Editing a nanobody against a Streptomyces STAS domain protein

The site on this STAS domain-containing protein, from an unclassified Streptomyces, posed a problem of mixed chemistry. A helix bearing aliphatic and aromatic side chains lay beside loops rich in histidines and acidic residues. A nanobody had to cover the greasy surface without leaving the neighbouring polar groups buried and unpaired.

Target sequence: MLHVTARTGDHVTARLSEDVDLCSTPGLRAVGDRIIDEGCRHHTLDAHDTHRMDDTGITLLITWYSRLEQHGGTLRVIEVQAPSALCSCGSAWTQS

Starting nanobody: QVQLVESGGGLVQAGGSLRLSCAASGSIFSFLAMGWYRQAPGKERELVAAINLSGSTEYADSVKGRFTISRDNAKNTVYLQMNSLKPEDTAVYYCNFGVSLRVMRNGGARKYWGKGTPVTVSS

In silico complex, binder last:
């Protein structure tokens, strides 16, 4: 499932699932298509946890990119380091 | 529409250098980690180097210190600078892509393979 982690103005940041494939694509589409339909034009997808991808996942991302570009938007894919530096191991888990 | 065009391969003597280029057409470059694989005759394709949009890199142990991957986002192009070439570097080199460095380690998106560029290193 696509997890929205930040939404500010016309920008959204969301985390991709560990798999971006035939099985995960319906859940990813449900959230991503809705955000695009709502008119948010600038999407940043965090793929830090993603380790598997197939042709279905590629097609979804290309489709999202094309839809966003048609409306003057953007799609970026990033890999964000673990966001917490509050403590060794426990606090990082409580923030996710 | 996705096309990847590899170039820069050729015949070189051991100890020499080559620079490979991978030009990505269409929209795909703007959301991808990109990287290079190689396949020698009779062997499986293996990841050589990968770079993501933020510039983080990974290298196969066999090429660390000799190969450098870089990207020019304005040109949608990824380069592999190969120095101190050895006969065991002889292979067809392919570029490929994925959404993360972890996906690149798992083989990338196979459907979007380029035709490759052959590299032969003579002793």
């Amino acid at each position: 499932m696509l997890h929205v982690t930040a939404r500010t103005g016309d920008h959204v940041t969301a985390r991709l699932s560990e798999d971006v494939d035939l099985c995960s694509t319906p859940g990813l589409r449900a959230v991503g298509d809705r955000i695009i339909d709502e008119g948010c034009r600038h999407h940043t997808l965090d793929a830090h946890d993603t380790h598997r991808m197939d042709d279905t996942g590629i097609t979804l991302l290309i489709t999202w990119y094309s839809r966003l570009e048609q409306h003057g938007g953007t799609l970026r894919v990033i890999e964000v380091q673990a966001p917490s530096a509050l403590c060794s191991c426990g606090s990082a888990w409580t923030q996710s | 529409q996705v096309q990847l065009v590899e170039s820069g391969g050729g015949l070189v003597q051991a100890g020499g250098s080559l620079r490979l280029s991978c030009a990505a057409s269409g929209s795909i470059f703007s959301f991808l980690a990109m990287g290079w694989y190689r396949q020698a005759p009779g062997k499986e394709r293996e990841l050589v180097a990968a770079i993501n949009l933020s510039g983080s890199t990974e290298y196969a142990d066999s090429v660390k210190g000799r190969f450098t991957i870089s990207r020019d986002n304005a040109k949608n192009t990824v380069y592999l600078q190969m120095n101190s070439l050895k006969p065991e570097d002889t292979a067809v080199y392919y570029c490929n892509f994925g959404v993360s460095l972890r996906v690149m380690r798992n083989g990338g998106a196979r459907k979007y393979w380029g035709k490759g560029t052959p590299v032969t290193v003579s002793s």

All structures and binding outcomes here were predictions, with no experimental measurements behind them. Residues were numbered sequentially along each chain, not by an antibody scheme. A script chose the edits and made each mutant from the running best.

Mutant 1. The variant with valine 99 to threonine and tyrosine 112 to arginine was predicted to bind far less strongly than the starting design, and was dropped. In the binder's CDR3, Val99 had rested against target Ala47, Thr50 and Met53, and Tyr112 against target Ile58. The mutant could not be placed reliably. Both edits brought more polar groups to largely nonpolar contacts, so either could have been responsible.

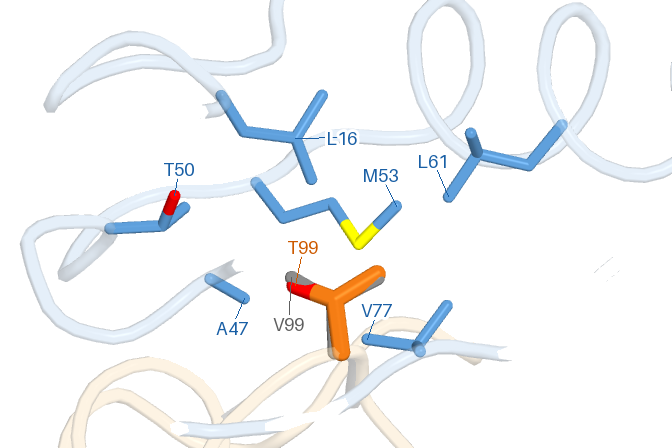
Valine 99 to threonine on the earlier pose, with the old side chain gray, the new one orange, and target residues including Ala47, Thr50 and Met53 blue. Throughout, dashed lines are the polar contacts of just the one model drawn; the text follows the consensus of the predictions, so the two can differ.

Mutant 2. Predicted binding with serine 56 to arginine and alanine 109 to glycine worsened greatly, and neither edit was kept. Neither original residue had held a steady target contact, and no dependable pose emerged. Glycine may have loosened CDR3, but the contacts did not explain the loss.

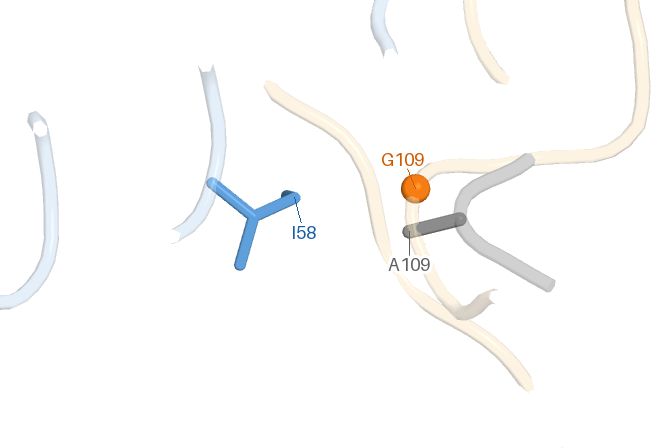
Alanine 109 to glycine on the earlier pose, with target Ile58.

Mutant 3. As a result of serine 56 to arginine and arginine 110 to serine, computed affinity decreased sharply, leaving the running best unchanged. Binder Arg110, like Ser56, had lacked a regular partner on the target. The mutant's placement was uncertain, and the cause remained unclear.

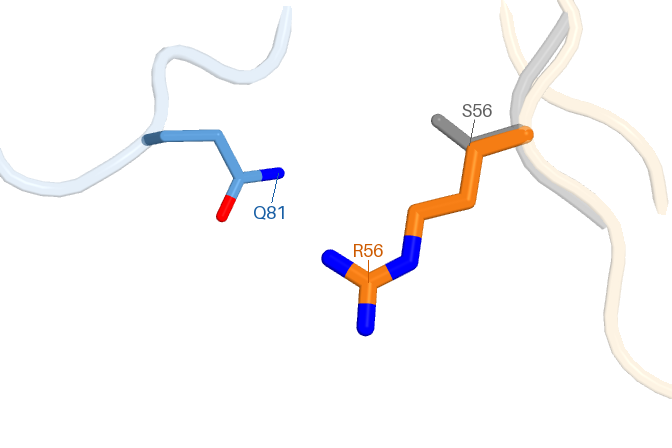
Serine 56 to arginine on the earlier pose, with target Gln81.

Mutant 4. Leucine 32 to phenylalanine and asparagine 106 to arginine rendered the modelled binder about as potent at binding as before, and were not carried forward. Binder Phe32 reached target Leu61, where leucine had made no steady contact. Binder Arg106 kept the asparagine's hydrogen bond to the backbone of target His51 and also leaned on that residue, but came close to target Arg52. Repulsion between the positive charges may have offset the added packing.

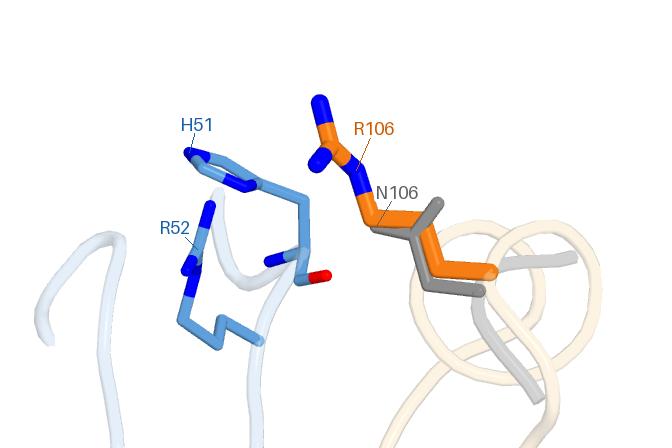
Asparagine 106 to arginine, with target His51 and Arg52.

Mutant 5. The variant with serine 100 to tyrosine and leucine 101 to asparagine was expected to bind much less strongly, and was set aside. Binder Ser100 had nestled against target Ala47 and Glu79 while hydrogen-bonding to the Thr50 backbone. Binder Leu101 had touched target Glu79 and bonded to it through its own backbone. No reliable pose remained, perhaps because tyrosine could not reproduce serine's close fit.

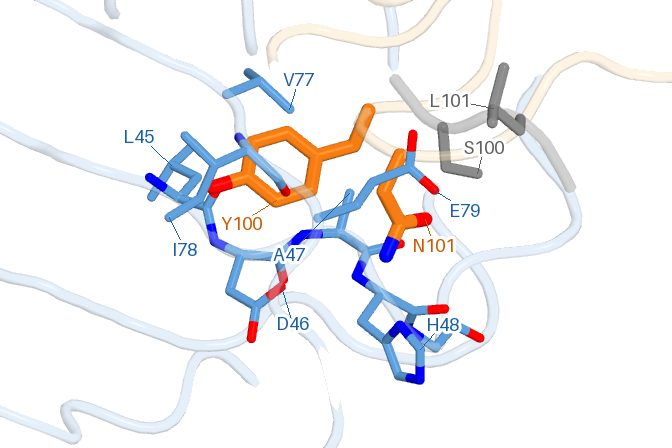
Serine 100 to tyrosine and leucine 101 to asparagine on the earlier pose, with target residues including Ala47, His48 and Glu79.

Mutant 6. Modelled binding with serine 100 to arginine and valine 103 to phenylalanine worsened severely, so the starting design stayed. Binder Val103 had lain along the target loop from Thr50 to Met53, the same loop that binder Ser100 bonded to. The mutant found no convincing placement. Two larger side chains may have crowded this stretch, even with acidic target residues near the arginine.

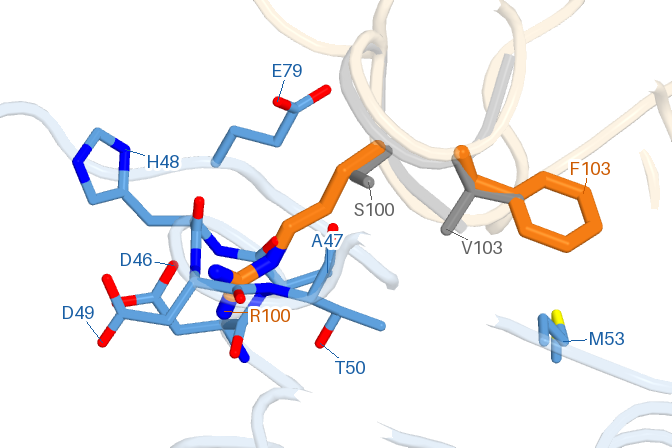
Serine 100 to arginine and valine 103 to phenylalanine on the earlier pose, with target residues including Asp49, Thr50, Met53 and Glu79.

Mutant 7. As a result of phenylalanine 31 to isoleucine and serine 56 to arginine, predicted affinity increased, and this mutant became the running best. In CDR1, Phe31 had contacted target Leu61, Ile62, Tyr65 and Val77, whereas Ile31 met Tyr65 and Leu75. Binder Arg56 had no steady partner. The smaller, branched side chain may have seated the loop more comfortably, though the contacts alone did not account for the gain.

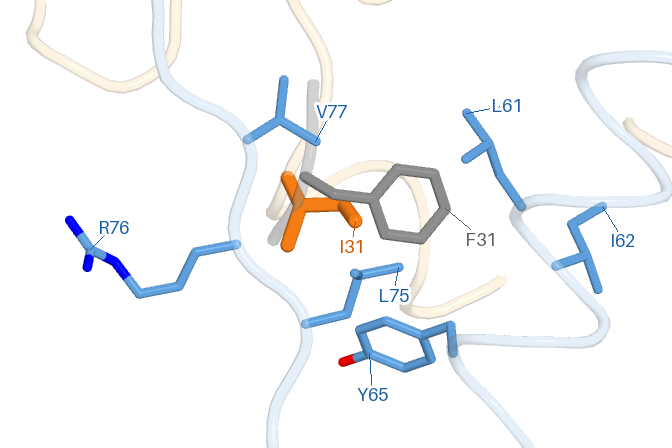
Phenylalanine 31 to isoleucine, with target residues including Leu61, Ile62, Tyr65 and Leu75.

Mutant 8. Leucine 32 to phenylalanine and glutamate 58 to aspartate rendered the binder more potent in predicted binding, and both were kept. Binder Leu32 had only grazed target Ile58, while Phe32 covered Met53, Ile58 and Leu61. Binder Ser30 regained its hydrogen bond to target Tyr65, binder Ile31 traded target Leu75 for Leu61, and binder Arg102 lost its bond to target His48. With binder position 58 making no steady contact, the ring's hydrophobic packing seemed the likelier cause, although it was not tested alone.

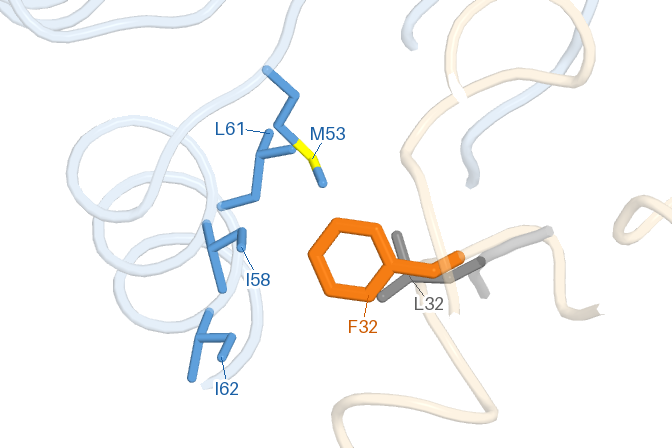
Leucine 32 to phenylalanine, with target Met53, Ile58, Leu61 and Ile62.

Mutant 9. The variant with serine 27 to glycine and isoleucine 28 to leucine was predicted to bind less strongly, and was discarded. Binder Ser27 had rested on target Tyr65, which glycine hardly reached, and binder Leu28 lost the isoleucine's contact with target Ile62. New packing by binder Ile31 and Phe32 apparently did not compensate for the looser edge of CDR1.

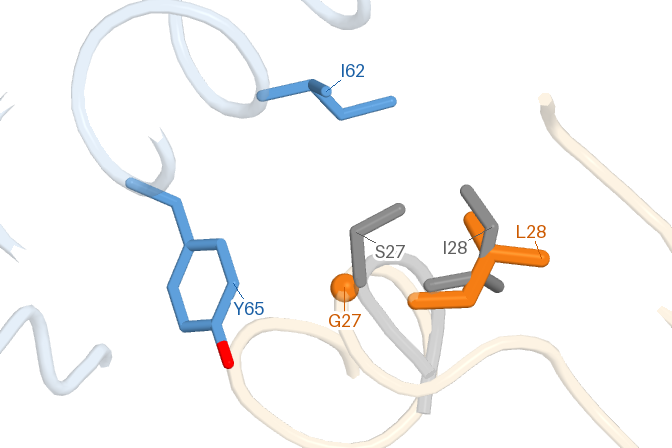
Serine 27 to glycine and isoleucine 28 to leucine, with target Ile62 and Tyr65.

Mutant 10. Computed binding with arginine 56 to serine and lysine 111 to aspartate held roughly level, and the running best stood. Binder Arg56 had merely brushed target Glu79 and Gln81, and serine made no steady contact. Binder Asp111 gave up the lysine's salt bridge to target Asp55, while binder Tyr112 gained a hydrogen bond to that residue. The bridge may have been worth little, or the new bond may have replaced it.

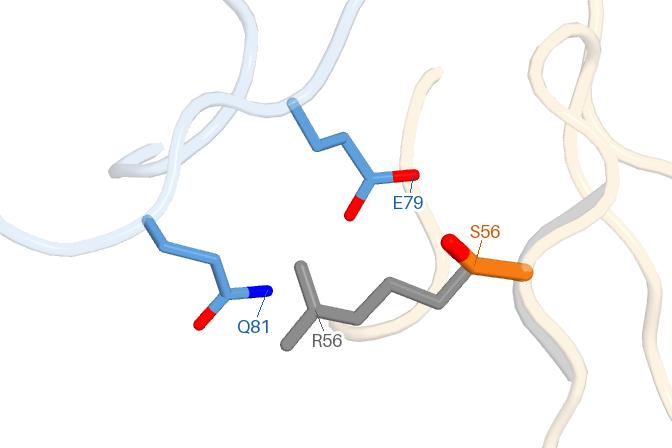
Arginine 56 to serine, with target Glu79 and Gln81.

Mutant 11. As a result of isoleucine 31 to threonine and tyrosine 112 to leucine, modelled affinity decreased, and the pair was dropped. Binder Ile31 had sat against target Leu61, Ile62 and Tyr65, but the smaller, more polar threonine only skimmed the area. Binder Leu112 lost the tyrosine's contacts with target Asp55 and Ile58, and binder Phe32 also left that isoleucine. Poorer coverage of the helix was a plausible cause.

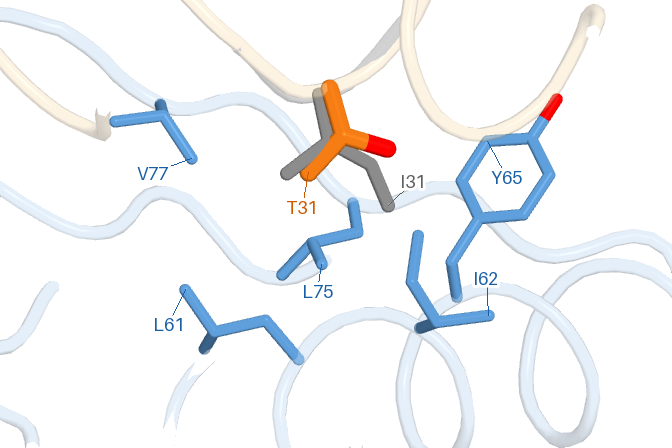
Isoleucine 31 to threonine, with target residues including Leu61, Ile62 and Tyr65.

Mutant 12. Serine 100 to glycine and leucine 101 to isoleucine rendered the modelled binder far less potent at binding, and were not kept. The pose changed. Binder Gly100, lacking a hydroxyl, lost the bond to target Thr50 and only grazed Met53. Binder Ile101 met target Ala47, Glu79 and Pro83 without the former backbone bond to Glu79. Those hydrogen bonds may have held CDR3 in register.

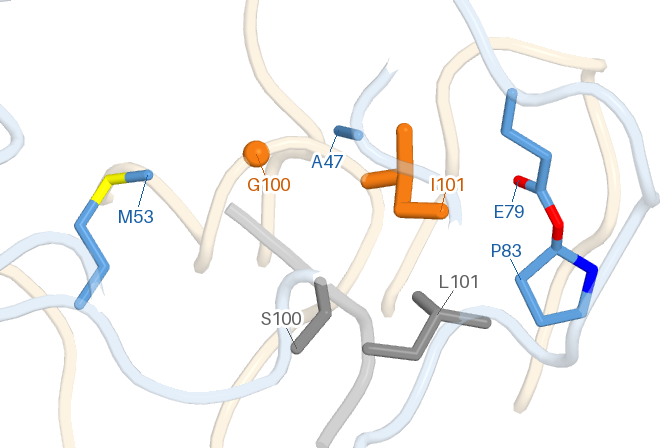
Serine 100 to glycine and leucine 101 to isoleucine, with the old binder overlaid on the new pose beside target Ala47, Met53, Glu79 and Pro83.

Mutant 13. The variant with phenylalanine 97 to leucine and arginine 102 to lysine was predicted to bind more strongly, and became the running best. Binder Leu97 stayed on target Ile58 but released Met53. Binder Lys102 kept the contact with target His51 and restored a hydrogen bond to the His48 backbone. Binder Phe32 gained target Ile62 and binder Val99 gained target Leu16, while binder Leu101 and Tyr112 lost some packing. The slimmer side chains may have let the loops settle, but their contributions could not be separated.

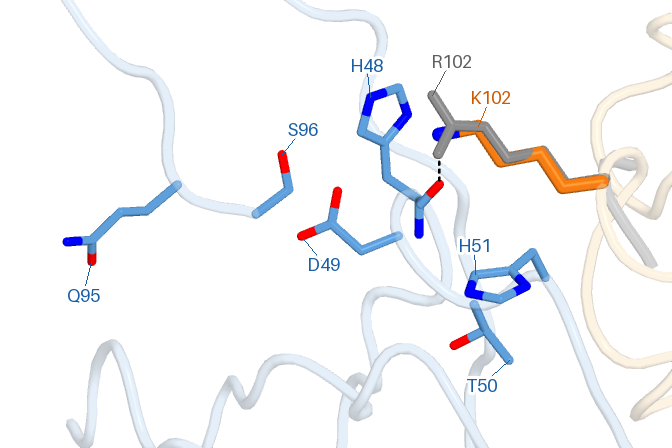
Arginine 102 to lysine, with target residues including His48, Asp49 and His51.

Mutant 14. Predicted binding with serine 100 to aspartate and glycine 108 to leucine worsened greatly, and both edits were dropped. No trustworthy pose emerged. Aspartate would have replaced the hydroxyl bonded to target Thr50 with a negative charge near target Glu79. Leucine might also have crowded the spot where binder Gly108 had lightly touched target Met53.

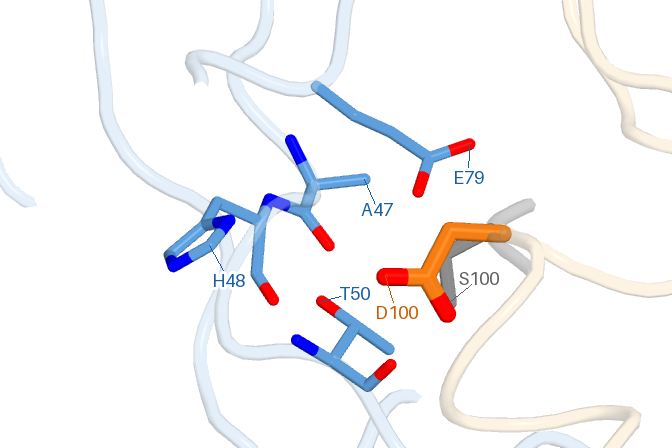
Serine 100 to aspartate on the earlier pose, with target Ala47, His48, Thr50 and Glu79.

Mutant 15. As a result of phenylalanine 32 to leucine and arginine 110 to glycine, expected affinity decreased steeply, so the running best stayed. Binder Phe32 had spanned target Met53, Ile58, Leu61 and Ile62, whereas leucine scarcely reached Ile58 and Leu61. Binder Ser30 and Ile31 also lost helix contacts. Binder Arg110 had made only glancing contacts, which pointed to the missing ring, though glycine may also have loosened CDR3.

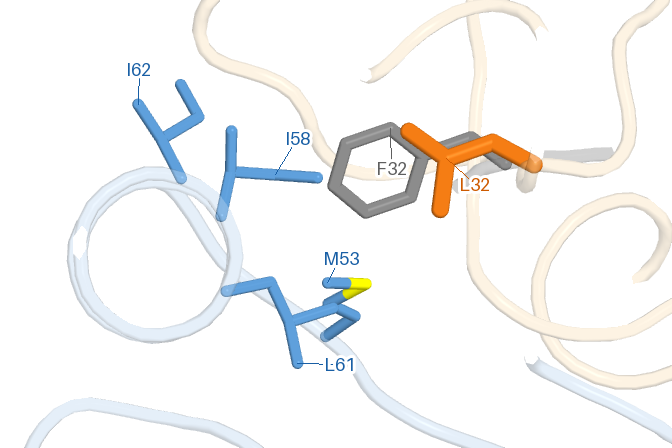
Phenylalanine 32 to leucine, with target Met53, Ile58, Leu61 and Ile62.

Mutant 16. Isoleucine 31 to asparagine and lysine 111 to histidine rendered the binder much less potent in computed binding, and were set aside. Binder Asn31 left the helix for target Leu75 and Arg76, pairing its backbone with that of Val77. Binder His111 kept a backbone bond to target Asp55 and added a side-chain bond. These gains apparently did not repay the lost packing, which included binder Ser27 and Ser30 leaving target Tyr65.

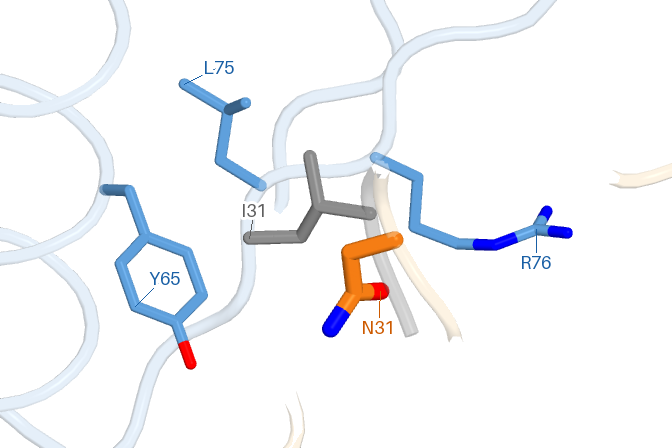
Isoleucine 31 to asparagine, with the old binder overlaid on the new pose beside target Tyr65, Leu75 and Arg76.

Mutant 17. The variant with isoleucine 31 to leucine and glycine 98 to alanine was predicted to bind far less strongly, and was discarded. Binder Leu31 kept the isoleucine's partners and added target Leu75, while binder Ala98, like glycine, only brushed target Met53. However, binder Phe32 lost target Ile62, and binder Val99 lost target Leu16 and Leu61. Either edit may have displaced its neighbour, but the contacts only partly explained so large a loss.

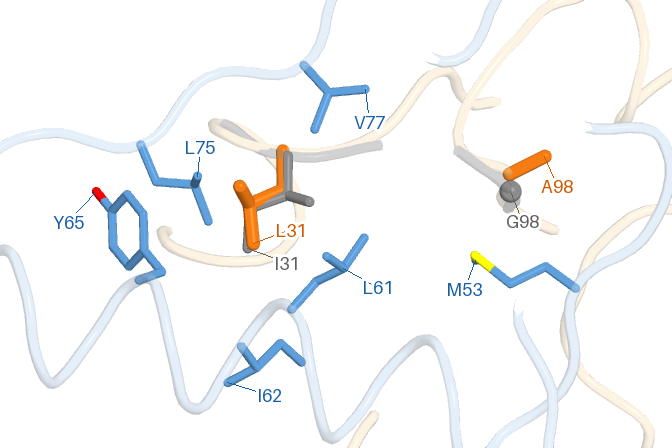
Isoleucine 31 to leucine and glycine 98 to alanine, with target residues including Met53, Leu61, Ile62 and Leu75.

Mutant 18. Modelled binding with isoleucine 31 to tryptophan and leucine 101 to tyrosine worsened sharply, and neither edit was kept. Binder Trp31 retained target Leu61 and Tyr65 but exchanged Ile62 for Leu75 and Val77. Binder Tyr101 kept the backbone bond to target Glu79 and reached Trp93. Binder Ser27 and Ser30 came off target Tyr65, and binder Phe32 off target Met53, suggesting that the added bulk had unseated CDR1.

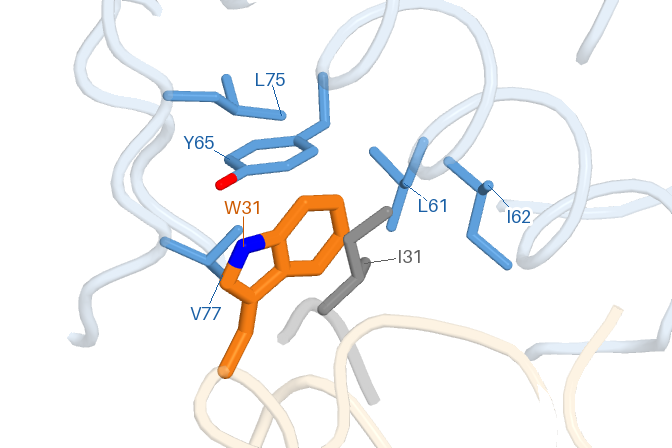
Isoleucine 31 to tryptophan, with target Leu61, Ile62, Tyr65, Leu75 and Val77.

The overall best was mutant 13, which had a confidently modelled interface and was predicted to bind far better than the start. It carried phenylalanine 31 to isoleucine, leucine 32 to phenylalanine, serine 56 to arginine, glutamate 58 to aspartate, phenylalanine 97 to leucine and arginine 102 to lysine.

Final nanobody: QVQLVESGGGLVQAGGSLRLSCAASGSIFSIFAMGWYRQAPGKERELVAAINLSGRTDYADSVKGRFTISRDNAKNTVYLQMNSLKPEDTAVYYCNLGVSLKVMRNGGARKYWGKGTPVTVSS

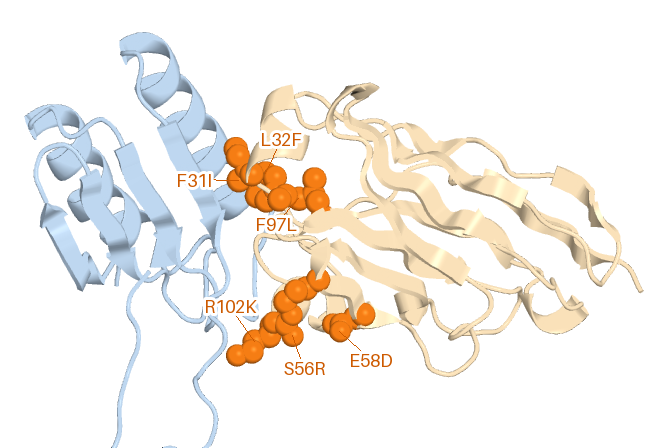
The whole final complex, with the target pale blue, the binder pale orange and the side chains that differ from the start as orange spheres.

On the target helix, the predictions favored closely fitted hydrophobic side chains from CDR1. Binder Phe32 covered target Met53, Ile58, Leu61 and Ile62, while binder Ile31, supported by Ser27, Ile28 and Ser30, extended the cover to target Tyr65. In CDR3 they favored compact nonpolar residues at binder positions 97, 99 and 103. They also favored hydrogen bonds from binder Ser100, Lys102 and Asn106 to the target's loop backbone, and from the backbone of binder Leu101 to target Glu79. Positive charges at binder positions 56 and 111 appeared to matter less.

Because every edit came paired with another, these preferences remained inferences. The predictions argued against replacing binder Ser100 with a larger, smaller or charged residue, shrinking Phe32, exchanging Ile31 for a polar, bulkier or differently branched side chain, and gaining new contacts at the expense of the packing beside them.